# Reshaping a minibinder against an antibiotic biosynthesis monooxygenase

The target is a bacterial antibiotic biosynthesis monooxygenase.

Target sequence: MPFVTSLAGKQEILASGSQGKTLIARIWRGCTRAAHADEYLRYSYEHGVMPIERKPGNLGVQLFRKIVGDVAEFTVISYWPSMEAMAAMHSDRGDVRRVWPLEKDPDYLLEMPEFVEIAEVHVNDWLLPTA

Starting binder: SEEEKEKLLKEFLEKYEEAKKLYEKFVKKGLISEEEAEELRRAAKKLTRAFAKYQQMGFNKEVMDAYYYLYEKIRDFLRSQQ

The predicted pose of the binder on its target:
Amino acid sequence: MPFVTSLAGKQEILASGSQGKTLIARIWRGCTRAAHADEYLRYSYEHGVMPIERKPGNLGVQLFRKIVGDVAEFTVISYWPSMEAMAAMHSDRGDVRRVWPLEKDPDYLLEMPEFVEIAEVHVNDWLLPTA
Amino acid sequence: SEEEKEKLLKEFLEKYEEAKKLYEKFVKKGLISEEEAEELRRAAKKLTRAFAKYQQMGFNKEVMDAYYYLYEKIRDFLRSQQ
């Protein structure tokens, strides 16, 4: 089997693999006090992100943190191959936009988020994922 | 188990009624103190925890709809006090 050893080859594979399909991003946002930023980062990773990564069909998850003064802003983006795949893993055929709070979210979050944003991903010009 | 799910539902309903009663009391009062607002925030946090625990046992649309209905009213009322 020939190896893909050039940047041009990797770019061609990525473009070819995603060309006919629009991906779905599910975007959650929440805020804590800055003093809780490290604790919530660990909690949200272990109880939010890791379970999402294990769901059938999930393409990956990004966890972002931005500290602005006394507030830590968190963003979690999960990626799915289609709306149907994303909806199937978020429980309900009804309103897939609803947020399901983690048990300890009330201890950290300044307000409970109610809805995620759902967006189409039309361009994803990343190289192959590192293992 | 079914017994654990029933227990968690009872706990949710208890926190729901507690939060609802406090909310209705404070709405009738109109303008509340910071101490009263904090009391209502604590009730909303307990409600949210009870909801989150129940949903770990499986999705229930009726419980979810009830939770968000009450939470949103509490949140909007508290925002009106700021």
């Amino acid at each position: 089997m020939p190896f893909v050893t050039s940047l041009a080859g990797k770019q061609e594979i990525l473009a070819s693999g995603s060309q006919g399909k629009t991906l779905i991003a599910r975007i959650w946002r929440g805020c804590t006090r800055a003093a809780h930023a490290d604790e919530y980062l660990r909690y949200s990773y272990e109880h939010g992100v890791m379970p999402i990564e294990r769901k059938p069909g999930n393409l990956g998850v990004q966890l972002f943190r931005k500290i602005v003064g006394d507030v830590a802003e968190f963003t979690v983006i999960s990626y799915w191959p289609s709306m149907e795949a994303m909806a199937a893993m978020h429980s309900d055929r009804g309103d897939v936009r609803r947020v399901w709070p983690l048990e300890k979210d009330p201890d950290y979050l300044l307000e409970m988020p109610e809805f995620v944003e759902i967006a189409e991903v039309h361009v994803n010009d990343w190289l192959l994922p590192t293992a | 188990s079914e017994e654990e799910k029933e227990k968690l539902l009872k706990e949710f309903l208890e926190k729901y009624e507690e939060a609802k009663k406090l909310y209705e009391k404070f709405v009738k009062k109109g303008l509340i103190s910071e101490e009263e607002a904090e009391e209502l925030r604590r009730a909303a946090k307990k409600l949210t925890r009870a909801f989150a625990k129940y949903q770990q046992m499986g999705f229930n649309k009726e419980v979810m709809d009830a939770y968000y209905y009450l939470y949103e009213k509490i949140r909007d009322f508290l925002r009106s006090q700021q």

All structures and effects on binding described here are computed predictions, not laboratory measurements.

## The charged side chains of helices 2 and 3

K45G/Q55L/R75N is predicted to leave the binder gripping the target less tightly. On binder helix 2, Gly45 gives up most of the lysine's contact with target Pro106, while Leu55 settles against target Trp100, as does binder Met64. On helix 3, Asn75 hydrogen-bonds to target Glu111 but lacks the arginine's salt bridge to Glu114. The losses seem to outweigh the gains, and the starting design remains the parent sequence.

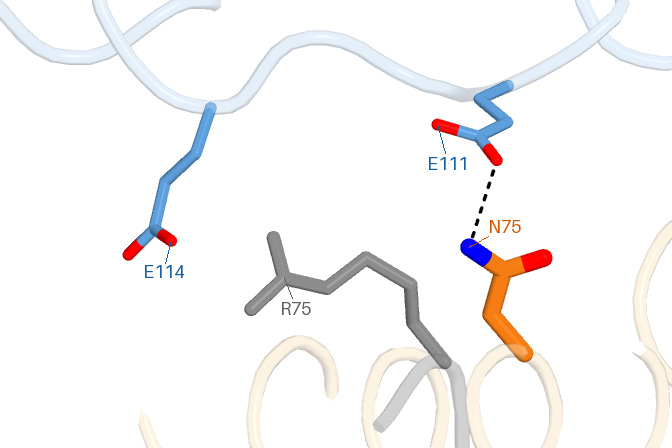
R75N beside target Glu111 and Glu114, with the old side chain gray, the new one orange and target residues blue. Here and below, any dashes link polar atoms that lie close in one sampled model; the text goes by what most predictions agree on, which may be fewer bonds.

Y68G/R75H/R79K leaves the modelled hold far looser, with no reliable placement of the binder. In the parent sequence, Tyr68 on helix 3 lies against target Arg98 and Glu114 and hydrogen-bonds to the Val99 backbone, while binder Arg75 and Arg79 pair with target Glu114 and Glu111, respectively. The ring and both arginines go together, so the blame cannot be divided.

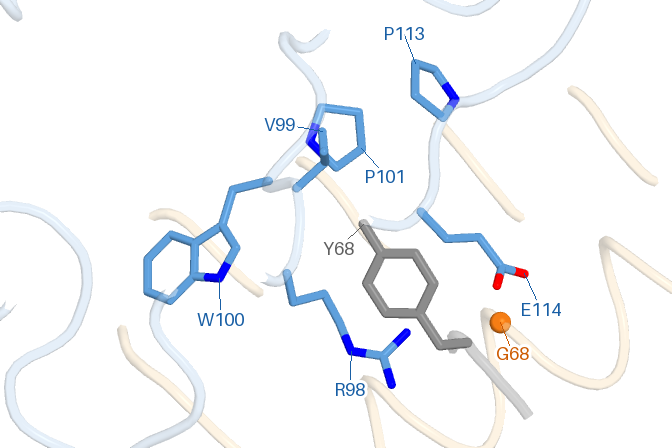
Y68G among target Arg98, Val99, Trp100 and Glu114.

For mutant R49H/A52R/E72Y, predicted affinity falls sharply, and the docking becomes uncertain. The replacements remove two salt bridges, binder Arg49 to target Asp107 and binder Glu72 to target Arg98. They also put a long side chain where binder Ala52 fits against target Pro101, so lost charge and crowding are both plausible causes.

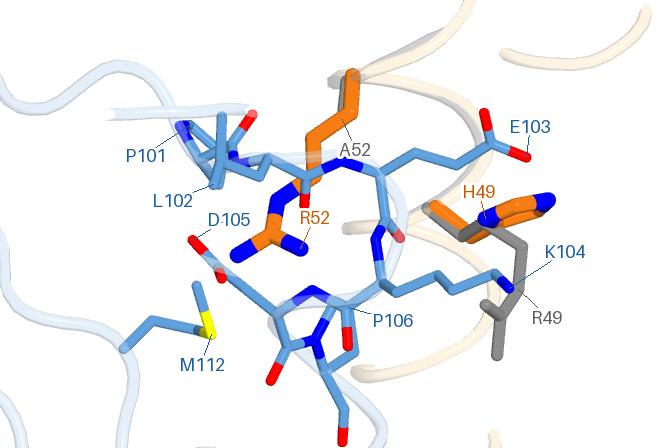
A52R and R49H, overlaid on the parent pose, near target Pro101, Glu103 and Pro106.

R75I alone is expected to make binding much weaker, and no dependable complex emerges. Binder Arg75 lies along target Glu111 and forms a salt bridge with Glu114. Isoleucine is short, branched and uncharged, presumably a poor partner for two carboxylates.

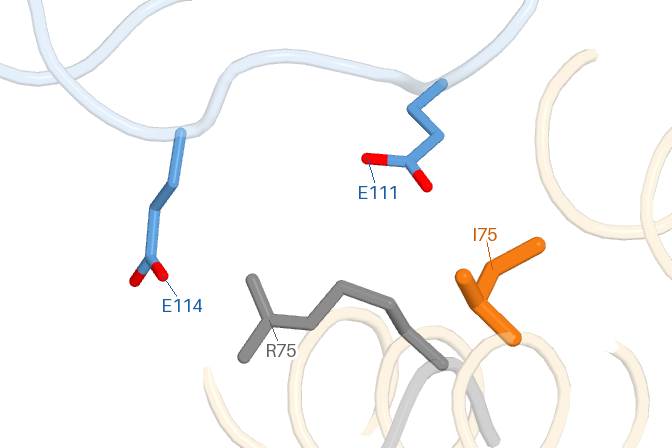
R75I beside target Glu111 and Glu114.

## Helix 2 and the target's prolines

F51M loosens the predicted hold relative to the parent sequence. Methionine still touches target Pro101, as binder Phe51 does, but a flexible chain may cover the proline less well than a flat ring. The salt bridge from binder Arg75 to target Glu114 also disappears, which the local contacts do not explain.

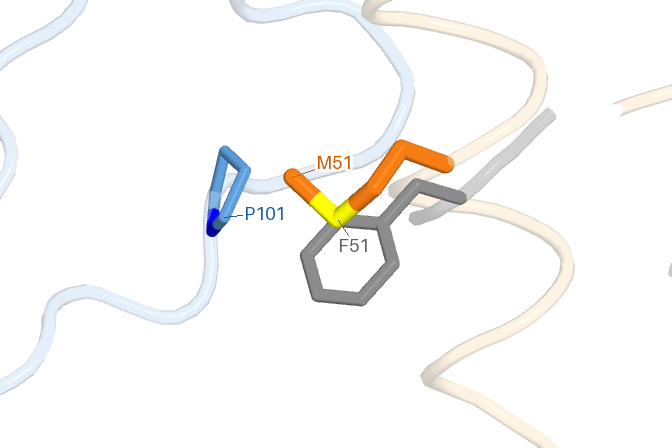
F51M against target Pro101.

With R49N, computed affinity drops far below that of the parent sequence, and the binder has no well-defined position. Asparagine has neither the reach nor the charge to reproduce the salt bridge from binder Arg49 to target Asp107, which suggests that this pair anchors helix 2.

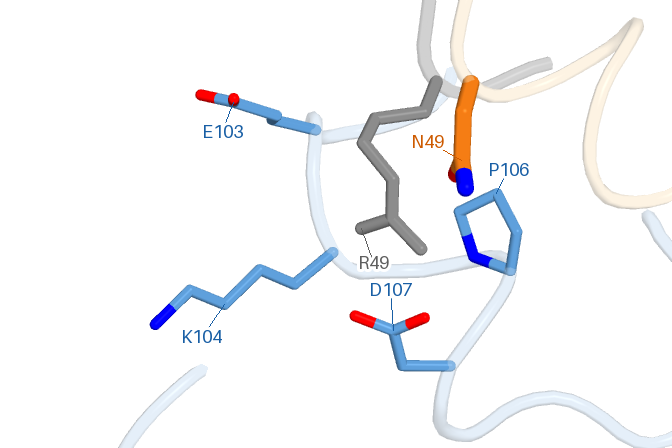
R49N near target Glu103, Lys104, Pro106 and Asp107.

F51D is predicted to leave the binder attached much less tightly, with no trustworthy bound arrangement. A carboxylate now replaces the ring that covers target Pro101. Shielding a charge from water is costly, which could explain why aspartate fares worse here than nonpolar methionine.

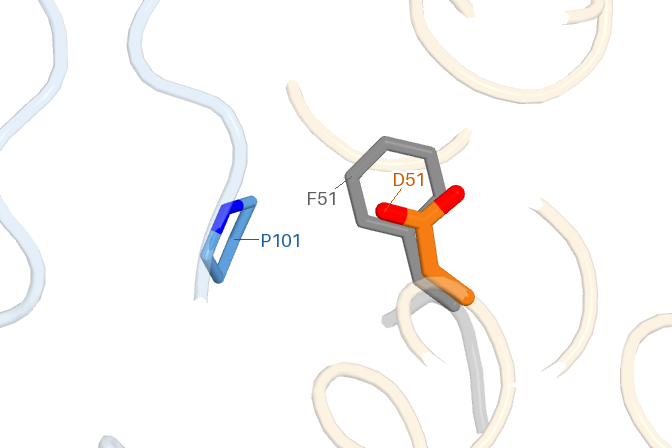
F51D next to target Pro101.

T48M/R75K/R79G makes the modelled grip far looser and leaves the pose unresolved. Binder Thr48 normally nestles among target Pro101, Pro106 and Met112, where methionine may be too large. Binder Lys75 keeps its positive charge, but Gly79 offers nothing to target Glu111. Any of the three could contribute.

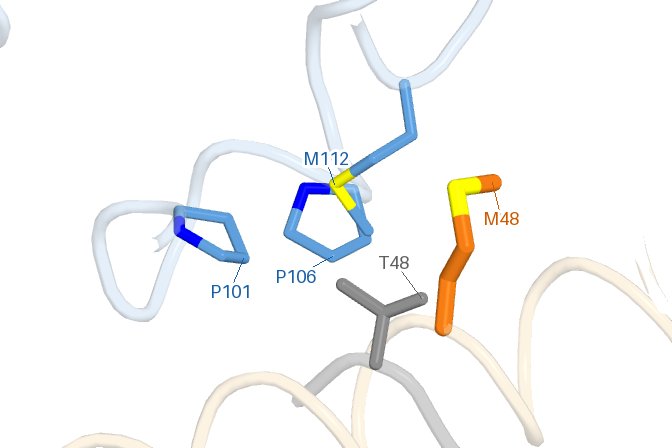
T48M among target Pro101, Pro106 and Met112.

## The packing faces of the two helices

For mutant Y68F, predicted affinity rises, and the replacement joins the parent sequence. The binder's ring still rests against target Arg98 and Glu114, although the hydrogen bond to the Val99 backbone goes, as does the contact between binder Met64 and target Arg98. Lost contacts do not explain a gain. Perhaps the hydroxyl costs more to strip of water than its hydrogen bond repays.

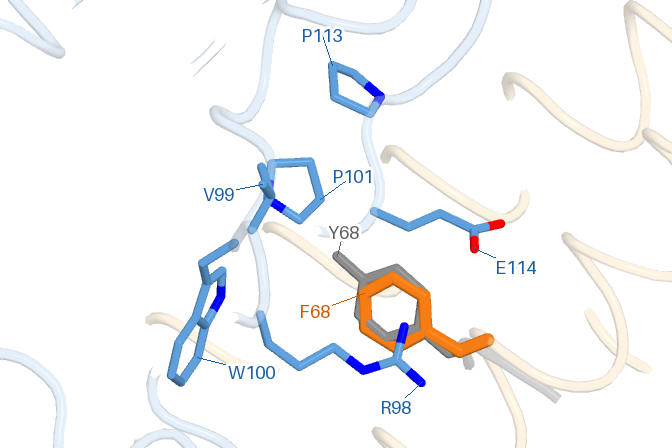
Y68F among target Arg98, Val99, Trp100 and Glu114.

A52F is expected to bind much less tightly than this new parent sequence, and it cannot be placed with confidence. Binder Ala52 meets target Pro101 with only a methyl group. A phenyl ring probably keeps helix 2 from seating, a reading that also fits the earlier mutant carrying arginine here.

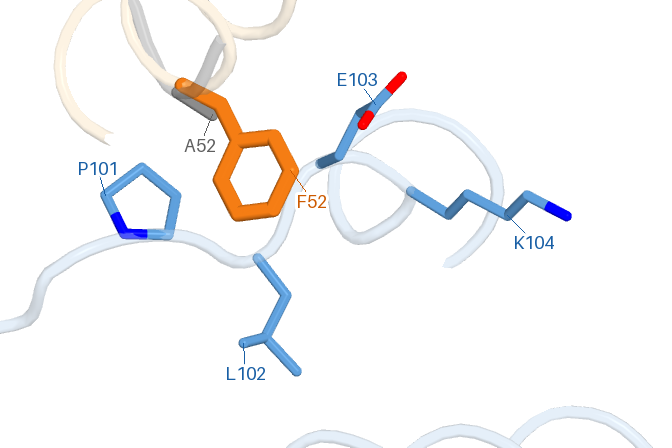
A52F, overlaid on the parent pose, beside target Pro101, Leu102, Glu103 and Lys104.

K45H/Q56K/Y67W leaves the computed hold looser, despite several new contacts. Binder His45 still meets target Pro106, binder Lys56 pairs with target Glu103, and binder Trp67 covers target Pro101 and Met112, where tyrosine only grazes Met112. Binder Met64 and Asp65 also engage target Arg98. However, binder Ala52 loses target Pro101, so the tryptophan may be displacing helix 2, though its effect is not isolated.

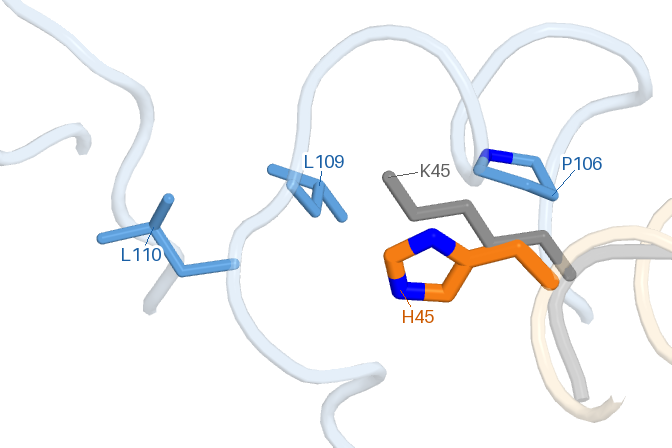
K45H near target Pro106, Leu109 and Leu110.

With T48M alone, predicted affinity decreases steeply and no convincing complex forms. This isolates one replacement from the earlier triple mutant and shows that it is damaging by itself. The hollow between target Pro101, Pro106 and Met112 apparently takes a compact threonine but not a long methionine.

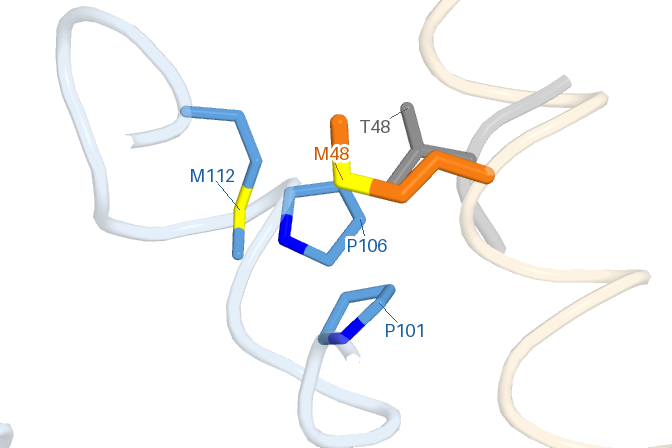
T48M beside target Pro101, Pro106 and Met112.

R49N, now on the Phe68 background, is again predicted to weaken binding greatly, leaving the binder without a settled position. In this parent sequence, Arg49 hydrogen-bonds to the backbone of target Glu103 as well as pairing with Asp107. Asparagine is unlikely to do both jobs.

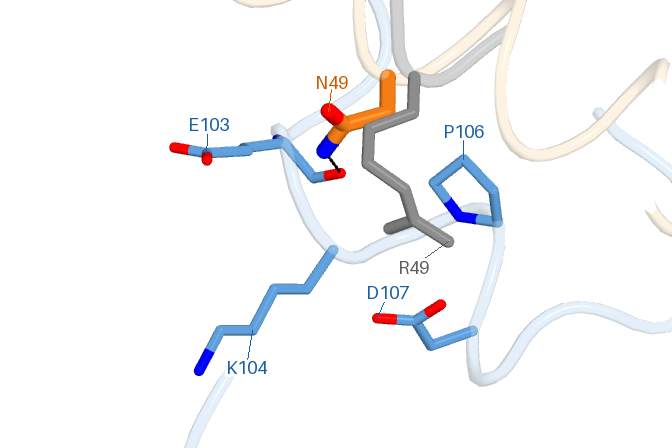
R49N beside target Glu103, Lys104, Pro106 and Asp107.

## Helix 3 and the loop leading into it

R79Y leaves the predicted hold far looser. Binder Tyr79 still reaches target Glu111, but a neutral hydrogen bond takes the place of the salt bridge. Charge, more than contact alone, seems to be what this end of helix 3 contributes.

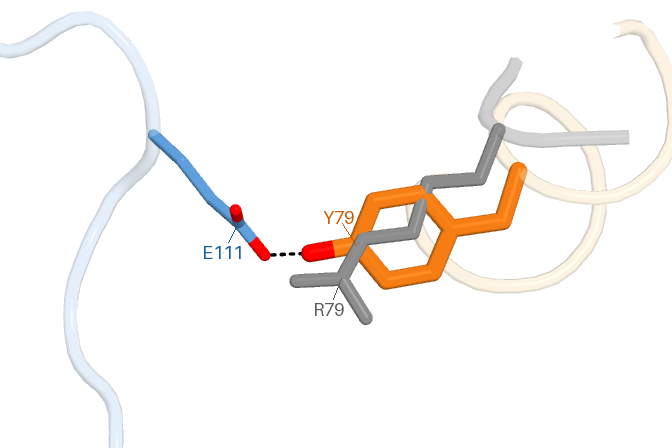
R79Y opposite target Glu111.

For mutant F59L, modelled affinity is lower than for the parent sequence. From the binder's loop, Phe59 spreads over target Asp92, Arg93, Gly94 and Trp100. Leucine keeps only Arg93 and Trp100, suggesting that this patch rewards the breadth of an aromatic ring.

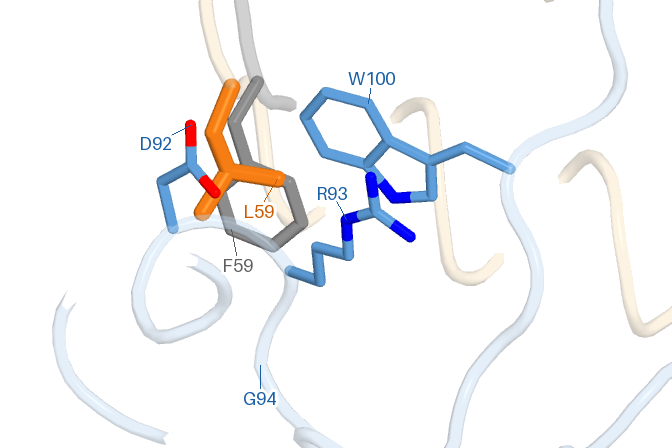
F59L against target Asp92, Arg93, Gly94 and Trp100.

Q56K/F59Y/M64E is predicted to make the binder hold on more tightly, and all three replacements are carried forward. Binder Tyr59 retains the phenylalanine's contacts, while Lys56 finds no consistent partner. Binder Glu64 brushes target Arg93, Asp95, Arg98 and Trp100, and binder Arg49 gains packing against target Glu103. An acid near the target's arginines may help, but the contacts change little and no one replacement can take the credit.

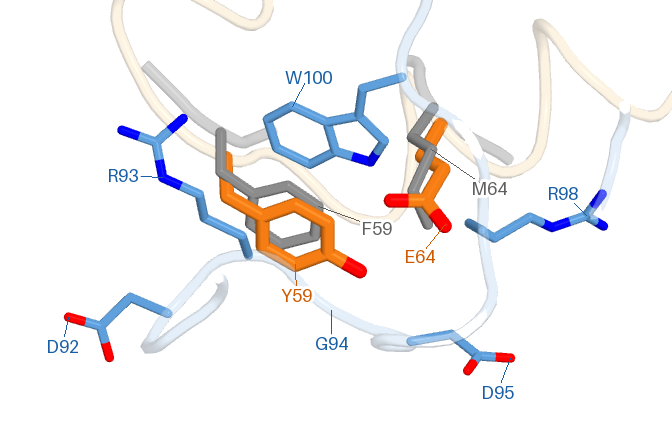
F59Y and M64E near target Asp92, Arg93, Asp95, Arg98 and Trp100.

E72P tightens the computed hold further and enters the parent sequence. Binder Glu72 pairs with target Arg98 but also sits close to the like charge of Glu114. Proline keeps the packing against Glu114 without that repulsion, and target Arg98 now forms salt bridges with binder Glu64 and Asp65. Binder Arg49 loses its packing on target Glu103. Proline usually strains a helix, so the gain plausibly comes from the rearranged charges.

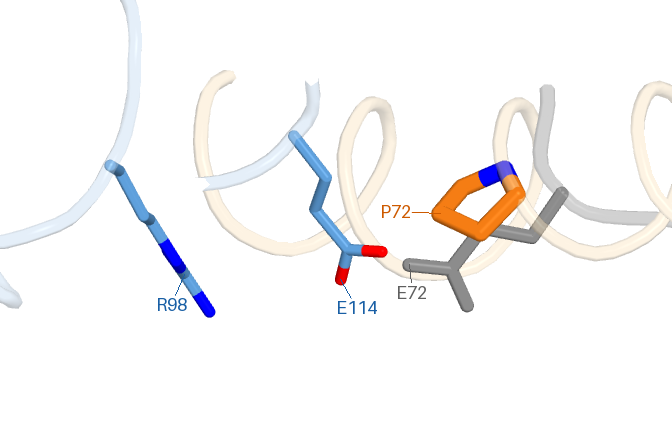
E72P beside target Arg98 and Glu114.

With R49G/Y67K/R79T, predicted affinity falls far below that of the updated parent sequence, and the bound geometry is uncertain. The binder loses the arginines that pair with target Asp107 and Glu111, and its Lys67 brings a charge near target Met112. The result agrees with the single replacements at 49 and 79, although the lysine's share is unknown.

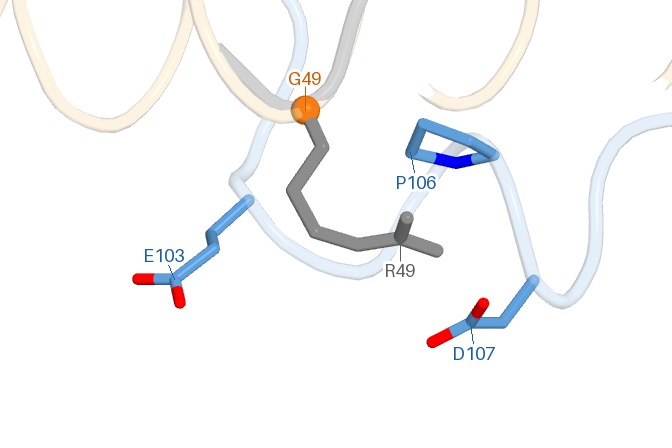
R49G, overlaid on the parent pose, near target Glu103, Pro106 and Asp107.

F51M/F68M/R75A is expected to leave binding much weaker. Binder Met51 keeps target Pro101 but loses Trp100, which the phenylalanine reaches in the parent sequence. Binder Met68 keeps target Arg98 but loses Glu114, and binder Ala75 has no salt bridge and scarcely reaches target Glu111. The interface thins along both helices, and the mutant is not kept.

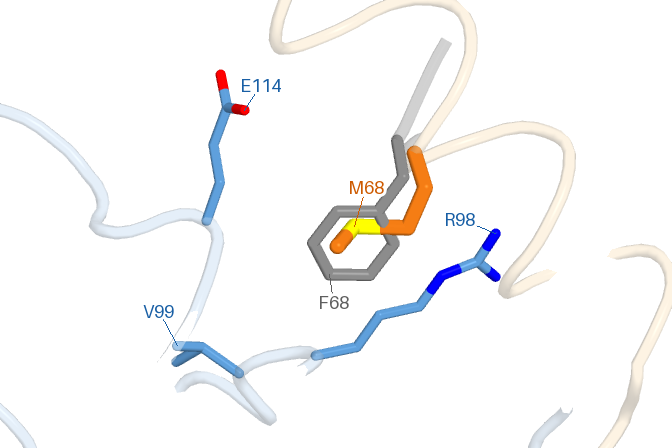
F68M near target Arg98, Val99 and Glu114.

## The interface as a whole

The best design carries Q56K/F59Y/M64E/Y68F/E72P. It is predicted to bind far better than the starting binder, with a confidently modelled interface.

Final binder: SEEEKEKLLKEFLEKYEEAKKLYEKFVKKGLISEEEAEELRRAAKKLTRAFAKYQKMGYNKEVEDAYFYLYPKIRDFLRSQQ

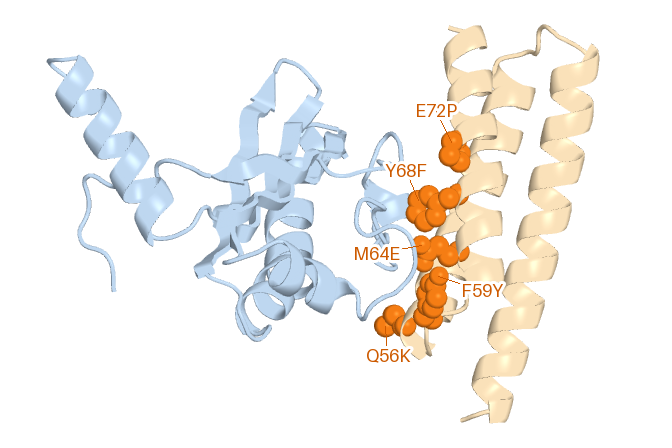
The final complex, with the target pale blue, the binder pale orange and side chains that differ from the start as orange spheres.

The predictions favor a binder that fits closely around the target's prolines and answers its acidic residues with arginines. Binder Arg49, Arg75 and Arg79 pair with target Asp107, Glu114 and Glu111, respectively, and a neutral replacement at each is very costly. Binder positions 48 and 52 do best with the small threonine and alanine against target Pro101, while position 51 prefers phenylalanine.

Aromatic rings are also favored at binder position 59, over target Arg93 and Trp100, and at binder position 68, where phenylalanine beats tyrosine against target Arg98 and Glu114. The best arrangement meets target Arg98 with acids at binder positions 64 and 65 and leaves position 72 uncharged. Binder Tyr71 hydrogen-bonds to the backbone of target Met112, and binder Lys56 pairs with target Glu103 in the final model, though neither is tested alone.

What the predictions disfavor is bulk at binder positions 48 and 52, an acid at 51 or close to target Glu114, aliphatic chains in place of the interface rings, and the loss of any of the three arginine salt bridges.